Researcher: How does a nanobody grip a surface where exposed hydrocarbon sits among charged side chains that prefer water? That is the problem posed by this YlmC/YmxH family sporulation protein from an Oscillospiraceae bacterium.

The target sequence is: MDTFLKMQKKEVINADDGTRLGYVSDIEIDTQSGSIKAIRIPSSTRAFNLFGKNEDHIIAWERIKKIGDDIILIN

The starting nanobody is: QVQLQESGGGLVQAGGSLRLSCAASGSTSLIKSTGWYRQAPGKQRELLASIIRSGRTQYADSVKDRFTISRDNAKNTVYLQINSLKPEDTAVYYCNSFYQDDYGNADLYWGQGTQVTVSS

A model of the two together, with the target as the first chain:
């Protein structure tokens, strides 16, 4: 069982090439279904500027391949 | 399994340089990327630079003009050259490697860290 605080400590990595995207700062929830729709990685974590300096990188939940202890893998 | 050992830290005067090494052993052919991080006391660990298997590098804006990541495949070693050092660069420097095999196993392997201390 993971919690939002535990997820914030995990590094998001693109499984295709190993690119380091940063850390989860927020989630997007569909309040009608109660489902998590996306995770957000803010540019303020300063991992790298993958999307633009002031825009969060929004990753659809379906792109998550694996959630480990220290890592969130996406495609 | 991958094991990592950092080295090359130490005490250096402001304006000086160090070359940090991240030597990998074990299943090194399955490493897809290696990153260098630092953590100062009371601060969050920050990613400084990374290099993927193809050789592409990325750098944090705060260090891109002073730090260089490179790799020696024959020695299974990733280097971080840190130049024009300032007292605010004082931290423990860590490397990690992203490992992935064809069977869905994927993980990060961390080194123990090497201390860099910059005196004014």
């Amino acid at each position: 069982m993971d919690t939002f605080l535990k997820m914030q400590k995990k590094e998001v990595i693109n499984a295709d090439d190993g690119t380091r995207l940063g850390y989860v700062s927020d989630i997007e929830i569909d309040t009608q279904s109660g489902s998590i729709k996306a995770i957000r990685i803010p540019s303020s974590t300063r991992a790298f500027n993958l999307f633009g300096k002031n825009e969060d990188h929004i990753i659809a939940w379906e792109r998550i391949k694996k959630i480990g202890d220290d890592i969130i893998l996406i495609n | 399994q991958v094991q990592l050992q950092e080295s090359g830290g130490g005490l250096v005067q402001a304006g000086g340089s160090l070359r940090l090494s991240c030597a990998a052993s074990g299943s090194t052919s399955l490493i897809k990327s290696t990153g260098w991080y630092r953590q100062a006391p009371g601060k969050q660990r920050e990613l400084l630079a990374s290099i993927i298997r193809s050789g592409r590098t990325q750098y944090a804006d705060s260090v891109k003009d002073r730090f260089t990541i490179s790799r020696d495949n024959a020695k299974n070693t990733v280097y971080l050259q840190i130049n024009s050092l300032k007292p605010e660069d004082t931290a423990v420097y860590y490397c990690n490697s992203f490992y992935q095999d064809d069977y869905g196993n994927a993980d990060l392997y961390w080194g123990q860290g090497t201390q860099v201390t910059v005196s004014s």

Modeller: All structures and outcomes here are predictions, with no measured affinity behind them. Numbering is sequential along each chain, without an antibody scheme.

At the start, the binder's S33, Y37 and N96 hydrogen-bond to target R20. Binder F98 and L108, in CDR3, cover a hydrophobic strand patch formed by target I13, I71 and L73, while binder L47, S50 and Q58 meet the target's loop residue F48.

Researcher: The first step combines R56->K and Q58->E in CDR2 with F98->V and L108->N in CDR3. What happens?

Modeller: Predicted affinity increases, and this becomes the baseline. The smaller V98 keeps target I13 and L73, trading G18 and I71 for A15. N108 keeps I71 but leaves I13. K56 and E58 make no lasting contact, giving up a faint touch on D17 and packing on F48, respectively.

The pose shifts: binder Q100 now reaches target A15 and D16, and I52 meets G18, while K32, L47 and S50 each lose a contact. Less bulk in CDR3 may allow better seating, but no single mutation can take the credit.

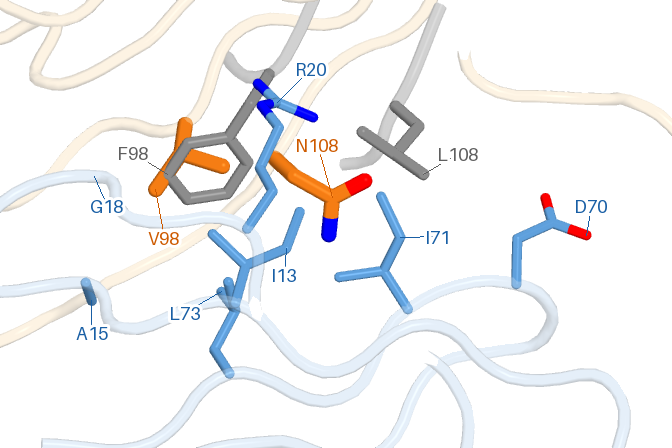
F98->V and L108->N near target I13, A15, I71 and L73, with old side chains gray, new ones orange and target residues blue. In every panel, a dashed line is a polar contact in that particular model; a bond that most other predictions lack is treated as absent in the text.

Researcher: What about G35->I in CDR1, with N96->L and N108->F in CDR3?

Modeller: That ranks worse. I35 rests against target R20, which glycine only grazed, and F108 spreads from I71 onto K66, G68 and L73. However, L96 exchanges asparagine's hydrogen bonds to R20 for contact with I71. Binder S33 and Y37 also lose bonds to R20, although E58 gains a salt bridge there. The added packing probably cannot repay the disrupted polar network.

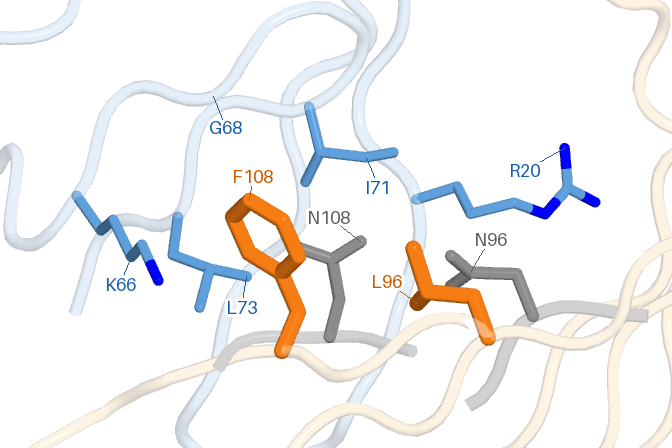
N108->F and N96->L with target R20, K66, I71 and L73.

Researcher: And A106->E alone, in CDR3?

Modeller: Predicted binding is sharply reduced. The baseline's alanine lies against target K65, so an acid might seem a natural partner, yet the variant has no reliable placement. Glutamate may be too long, or too costly to remove from water, where a methyl group fits.

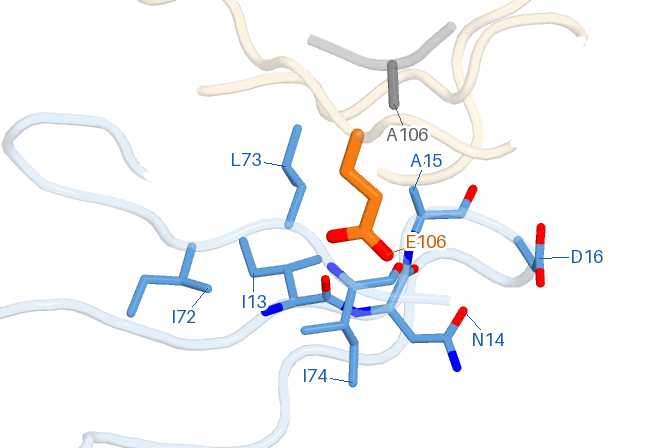
A106->E laid onto the baseline pose, near target A15, D16 and L73.

Researcher: Suppose we combine G35->F, E58->D, Y59->W and G104->H?

Modeller: There is a large predicted loss, and the docking becomes uncertain. Binder positions 58 and 59 in CDR2 had no stable contacts. G35 sits beside target R20, and G104 in CDR3 bonds to K65 through its backbone. Rings replacing those glycines could crowd the interface, though their effects cannot be separated.

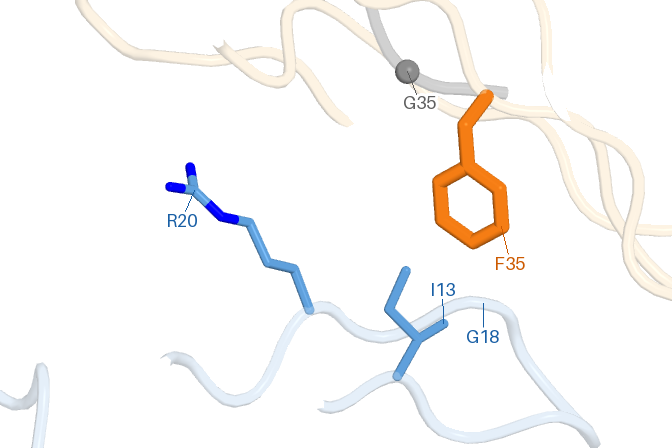
G35->F with target I13, G18 and R20.

Researcher: How do S50->T, I52->L and Y59->S in CDR2 fare with V98->M?

Modeller: They rank far worse, with no dependable complex. Binder S50 skimmed target R20, I52 lay against G18, and V98 fitted against I13, A15 and L73. Leucine and methionine preserve hydrophobicity but change shape, so fit may matter more than chemical class. The culprit remains unknown.

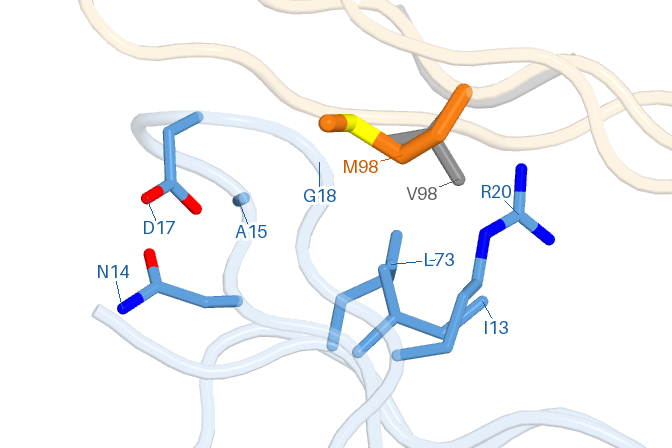
V98->M with target I13, A15 and L73.

Researcher: Take E58->P, Y59->R, N96->L and V98->I next.

Modeller: Predicted affinity decreases steeply, and no clear binding mode emerges. Leucine again removes the amide that bonds to target R20, while isoleucine enlarges the side chain facing I13, A15 and L73. L96 still allowed docking in the second step, so the other mutations, including a backbone-restricting proline, probably contribute.

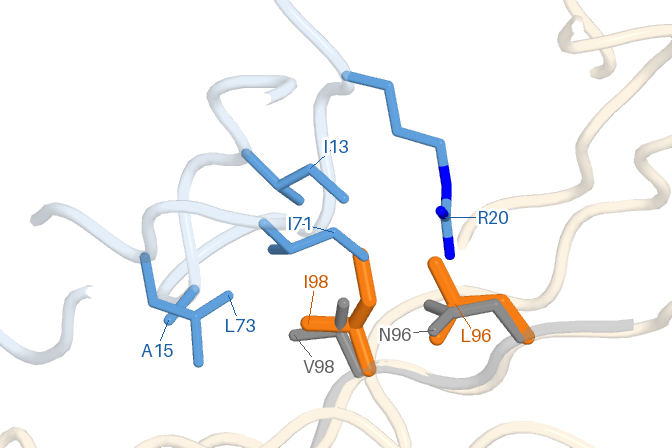
V98->I and N96->L overlaid on the baseline pose, with target I13, R20, I71 and L73.

Researcher: What follows from Y59->L, G104->V and N108->D?

Modeller: The set is predicted to diminish binding greatly, leaving the pose unresolved. Valine could restrict the backbone that binder G104 presents to target K65. Aspartate puts a charge where neutral N108 touched hydrophobic I71. Either is a plausible cost.

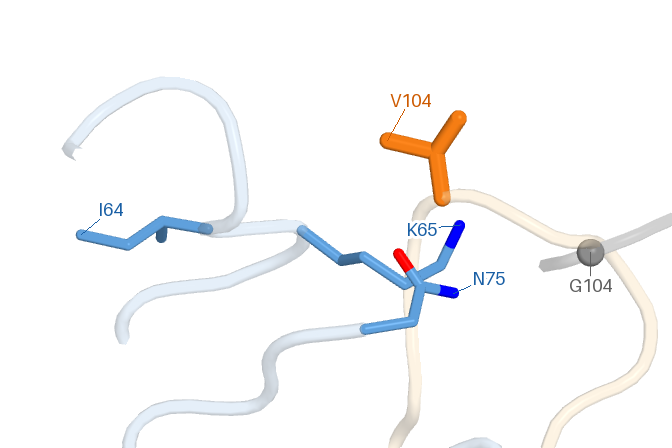
G104->V superimposed on the baseline pose, near target I64, K65 and N75.

Researcher: And N96->G by itself?

Modeller: It ranks much worse, and the nanobody no longer docks convincingly. N96 bonded to target R20 through both backbone and side chain. Glycine removes the amide and loosens the backbone, which suggests that this asparagine helps anchor the interface.

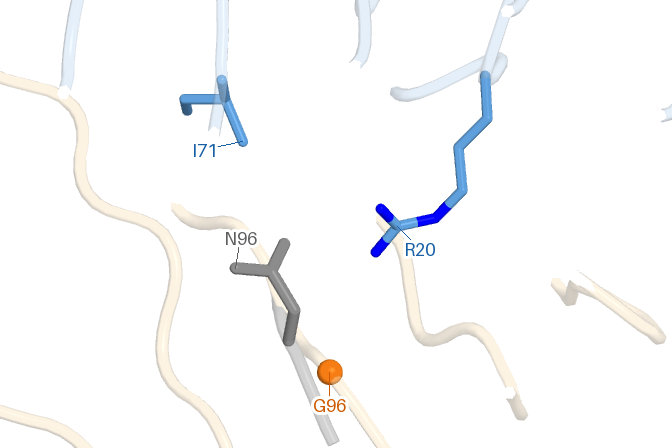
N96->G with target R20 and I71.

Researcher: What of S33->Y, T34->N and G35->P in CDR1, plus Q100->R in CDR3?

Modeller: The predicted loss is large, with no trustworthy pose. Binder S33 bonded to target G18 and R20, while T34 and G35 brushed R20. Q100 touched A15 and bonded to D16 and N75. Tyrosine and proline probably distort the close CDR1 fit, but both loops change at once.

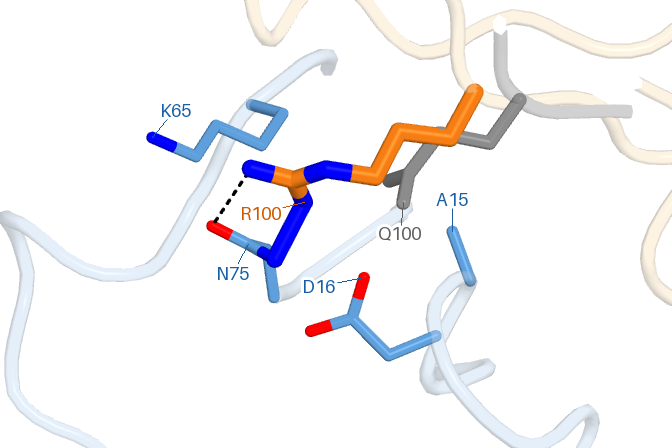
Q100->R with target A15, D16, K65 and N75.

Researcher: Does T34->E, G35->D and I52->S make a difference?

Modeller: Predicted binding is greatly reduced. Two acids replace binder residues at the edge of target R20, and serine removes the bulk that met G18. No settled complex appears, so nothing supports a new salt bridge to the arginine.

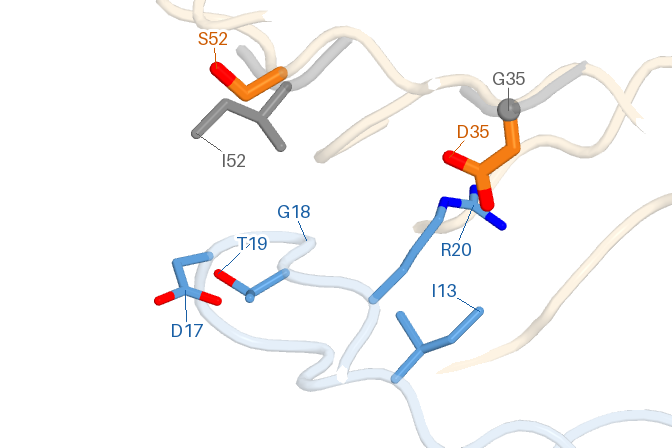
I52->S and G35->D laid onto the baseline pose, with target D17, G18 and R20.

Researcher: What does G35->D do alone?

Modeller: It too ranks far worse, without a credible pose. This mutation is therefore enough for a large predicted loss. Although glycine hardly contacts target R20, aspartate may bury its charge without the geometry needed to pair with it.

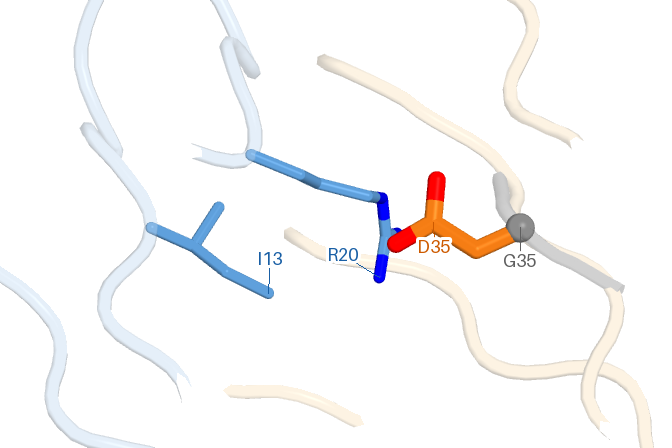
G35->D overlaid on the baseline pose, near target I13 and R20.

Researcher: Consider G35->M, S50->G, V98->A and G104->S.

Modeller: Predicted affinity decreases markedly, and the placement is uncertain. The binder adds bulk at 35 and removes it at 50, both beside target R20. Alanine offers less surface to I13, A15 and L73, and serine alters the loop at K65. Any of these might contribute.

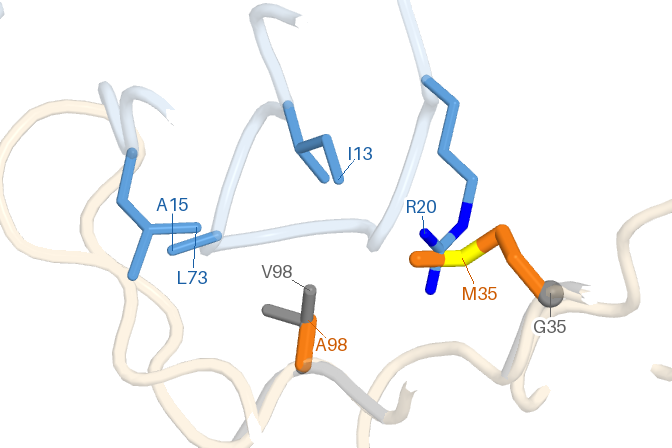
V98->A and G35->M on the baseline pose, with target I13, A15, R20 and L73.

Researcher: How about S33->G, T34->N and Y59->F?

Modeller: That brings a heavy predicted loss, with no well-defined complex. Binder T34 had little contact and Y59 none that persisted, whereas S33 engaged both target G18 and R20. Losing its hydroxyl is the likeliest explanation, though it is not isolated.

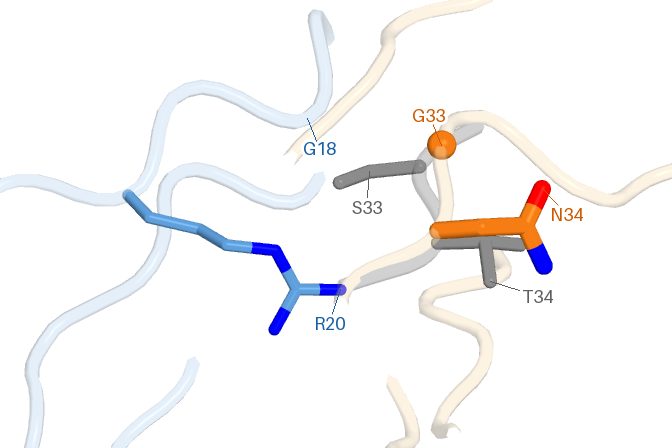
S33->G and T34->N superimposed on the baseline pose, with target G18 and R20.

Researcher: And G35->E, S50->T, I52->L and G104->A?

Modeller: Together they are predicted to diminish binding strongly, and no firm pose results. An acid again sits by target R20, the CDR2 residues near R20 and G18 change shape, and the glycine bonding to K65 gains a methyl. Glutamate may share aspartate's problem at 35.

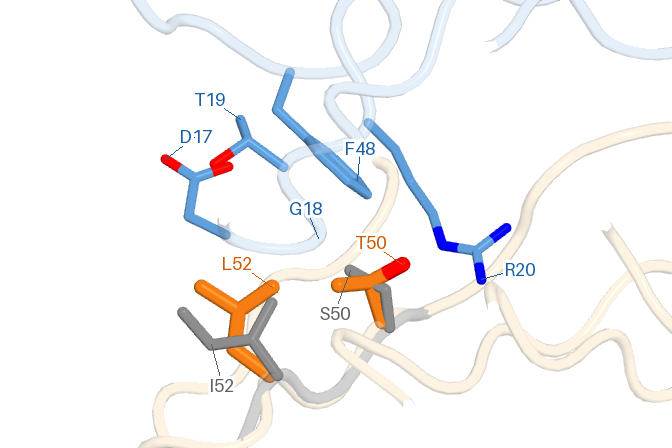
I52->L and S50->T laid onto the baseline pose, with target G18, T19, R20 and F48.

Researcher: What happens with only N108->I?

Modeller: Predicted binding is much reduced. Isoleucine touches target I71 just as asparagine did, while binder framework residue W110 loses its packing against D70. That small difference does not fully explain the result, but a hydrophobic neighbor evidently does not guarantee that isoleucine suits the position.

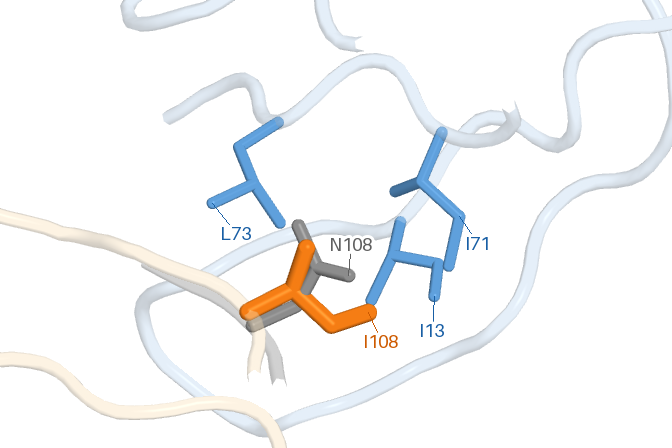
N108->I with target I13, I71 and L73.

Researcher: Now Y59->H in CDR2, with Y99->R and Y103->N in CDR3?

Modeller: Predicted binding is improved, and all three enter the baseline. None of the tyrosines had a lasting target contact. H59 only grazes target F48, and R99 and N103 make no stable contact either. Elsewhere, binder L47 regains target A47 and S50 regains F48, while D107 loses packing on K66. The benefit may be indirect, through loop positioning, and cannot be assigned to one mutation.

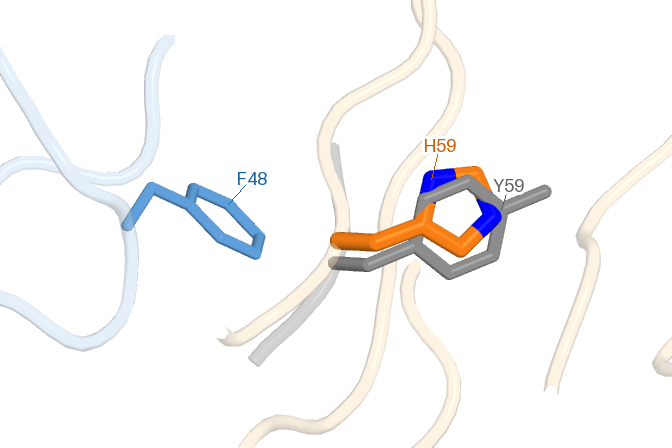
Y59->H with target F48.

Researcher: And I52->H alone, in CDR2?

Modeller: It gives a predicted gain and is carried forward. Isoleucine lay against target G18, whereas histidine hydrogen-bonds to the backbone of D17 and rests on T19. Binder K32 also gains contact with D16. An imidazole offers both a flat surface and a polar nitrogen, which appears to suit this exposed backbone.

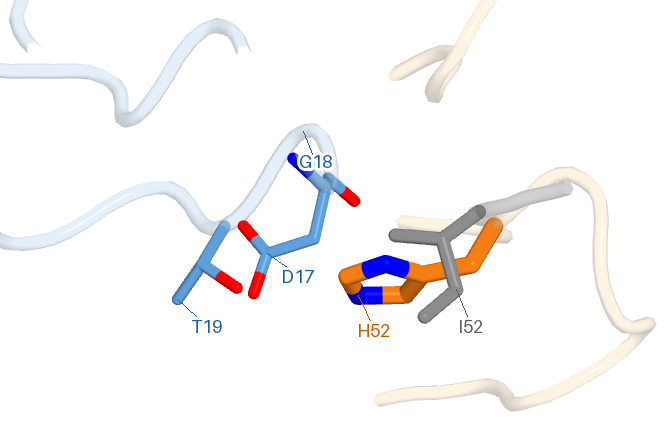
I52->H with target D17, G18 and T19.

Researcher: What about K32->M in CDR1, with Q100->R and N108->I?

Modeller: They rank far worse than the new baseline. M32 leaves target D16 for A15 and D17. R100 bonds to the D16 backbone but gives up glutamine's contacts with A15 and N75, while I108 stays on I71. Binder N105 gains a bond to target K65, but V98 loses L73, R45 loses Y23, and D107 loses its salt bridge to K66. N108->I already caused a predicted loss alone, so the other two are hard to judge.

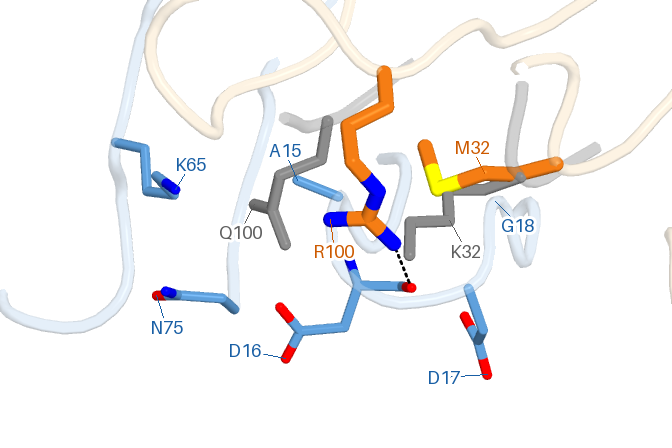
K32->M and Q100->R with target A15, D16, D17 and N75.

Researcher: Which design comes out best overall?

Modeller: The one carrying R56->K, Q58->E, F98->V, L108->N, Y59->H, Y99->R, Y103->N and I52->H. It ranks far better than the start, with a confidently predicted interface.

Its sequence is: QVQLQESGGGLVQAGGSLRLSCAASGSTSLIKSTGWYRQAPGKQRELLASIHRSGKTEHADSVKDRFTISRDNAKNTVYLQINSLKPEDTAVYYCNSVRQDDNGNADNYWGQGTQVTVSS

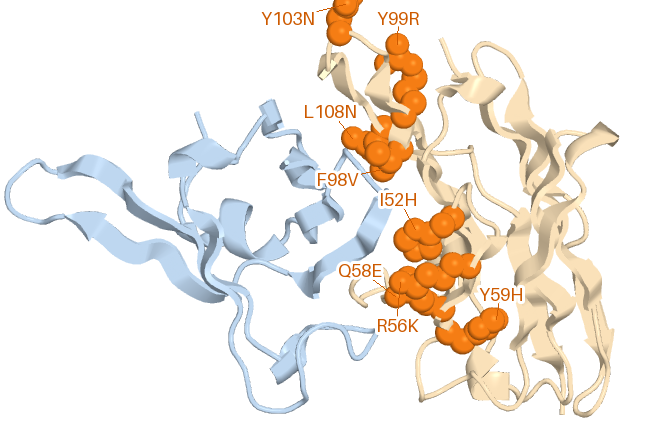
The final complex, with the target pale blue, the binder pale orange and side chains that differ from the start as orange spheres.

Researcher: So what does this target want from a binder?

Modeller: The predictions favor neutral hydrogen-bonding partners around target R20, supplied by binder S33, Y37 and N96, with glycine kept at 35. They favor histidine at 52 against target D17 and T19, and a design with compact V98 on I13, A15 and L73. Asparagine is preferred to isoleucine at 108, beside target I71.

Around that core, binder Q100 bonds to target D16 and N75, G104 to K65, and D107 to K66. Binder R45 and W110 engage target D70, while L47, S50 and E58 cover F48.

The clearest things to avoid are aspartate at 35, glutamate at 106, glycine at 96 and isoleucine at 108, each a large predicted loss alone. Replacing G104 is also suspect, though seen only in combinations. Overall, the predictions favor close fit and well-placed hydrogen bonds over added bulk or an acid simply placed near a positive charge.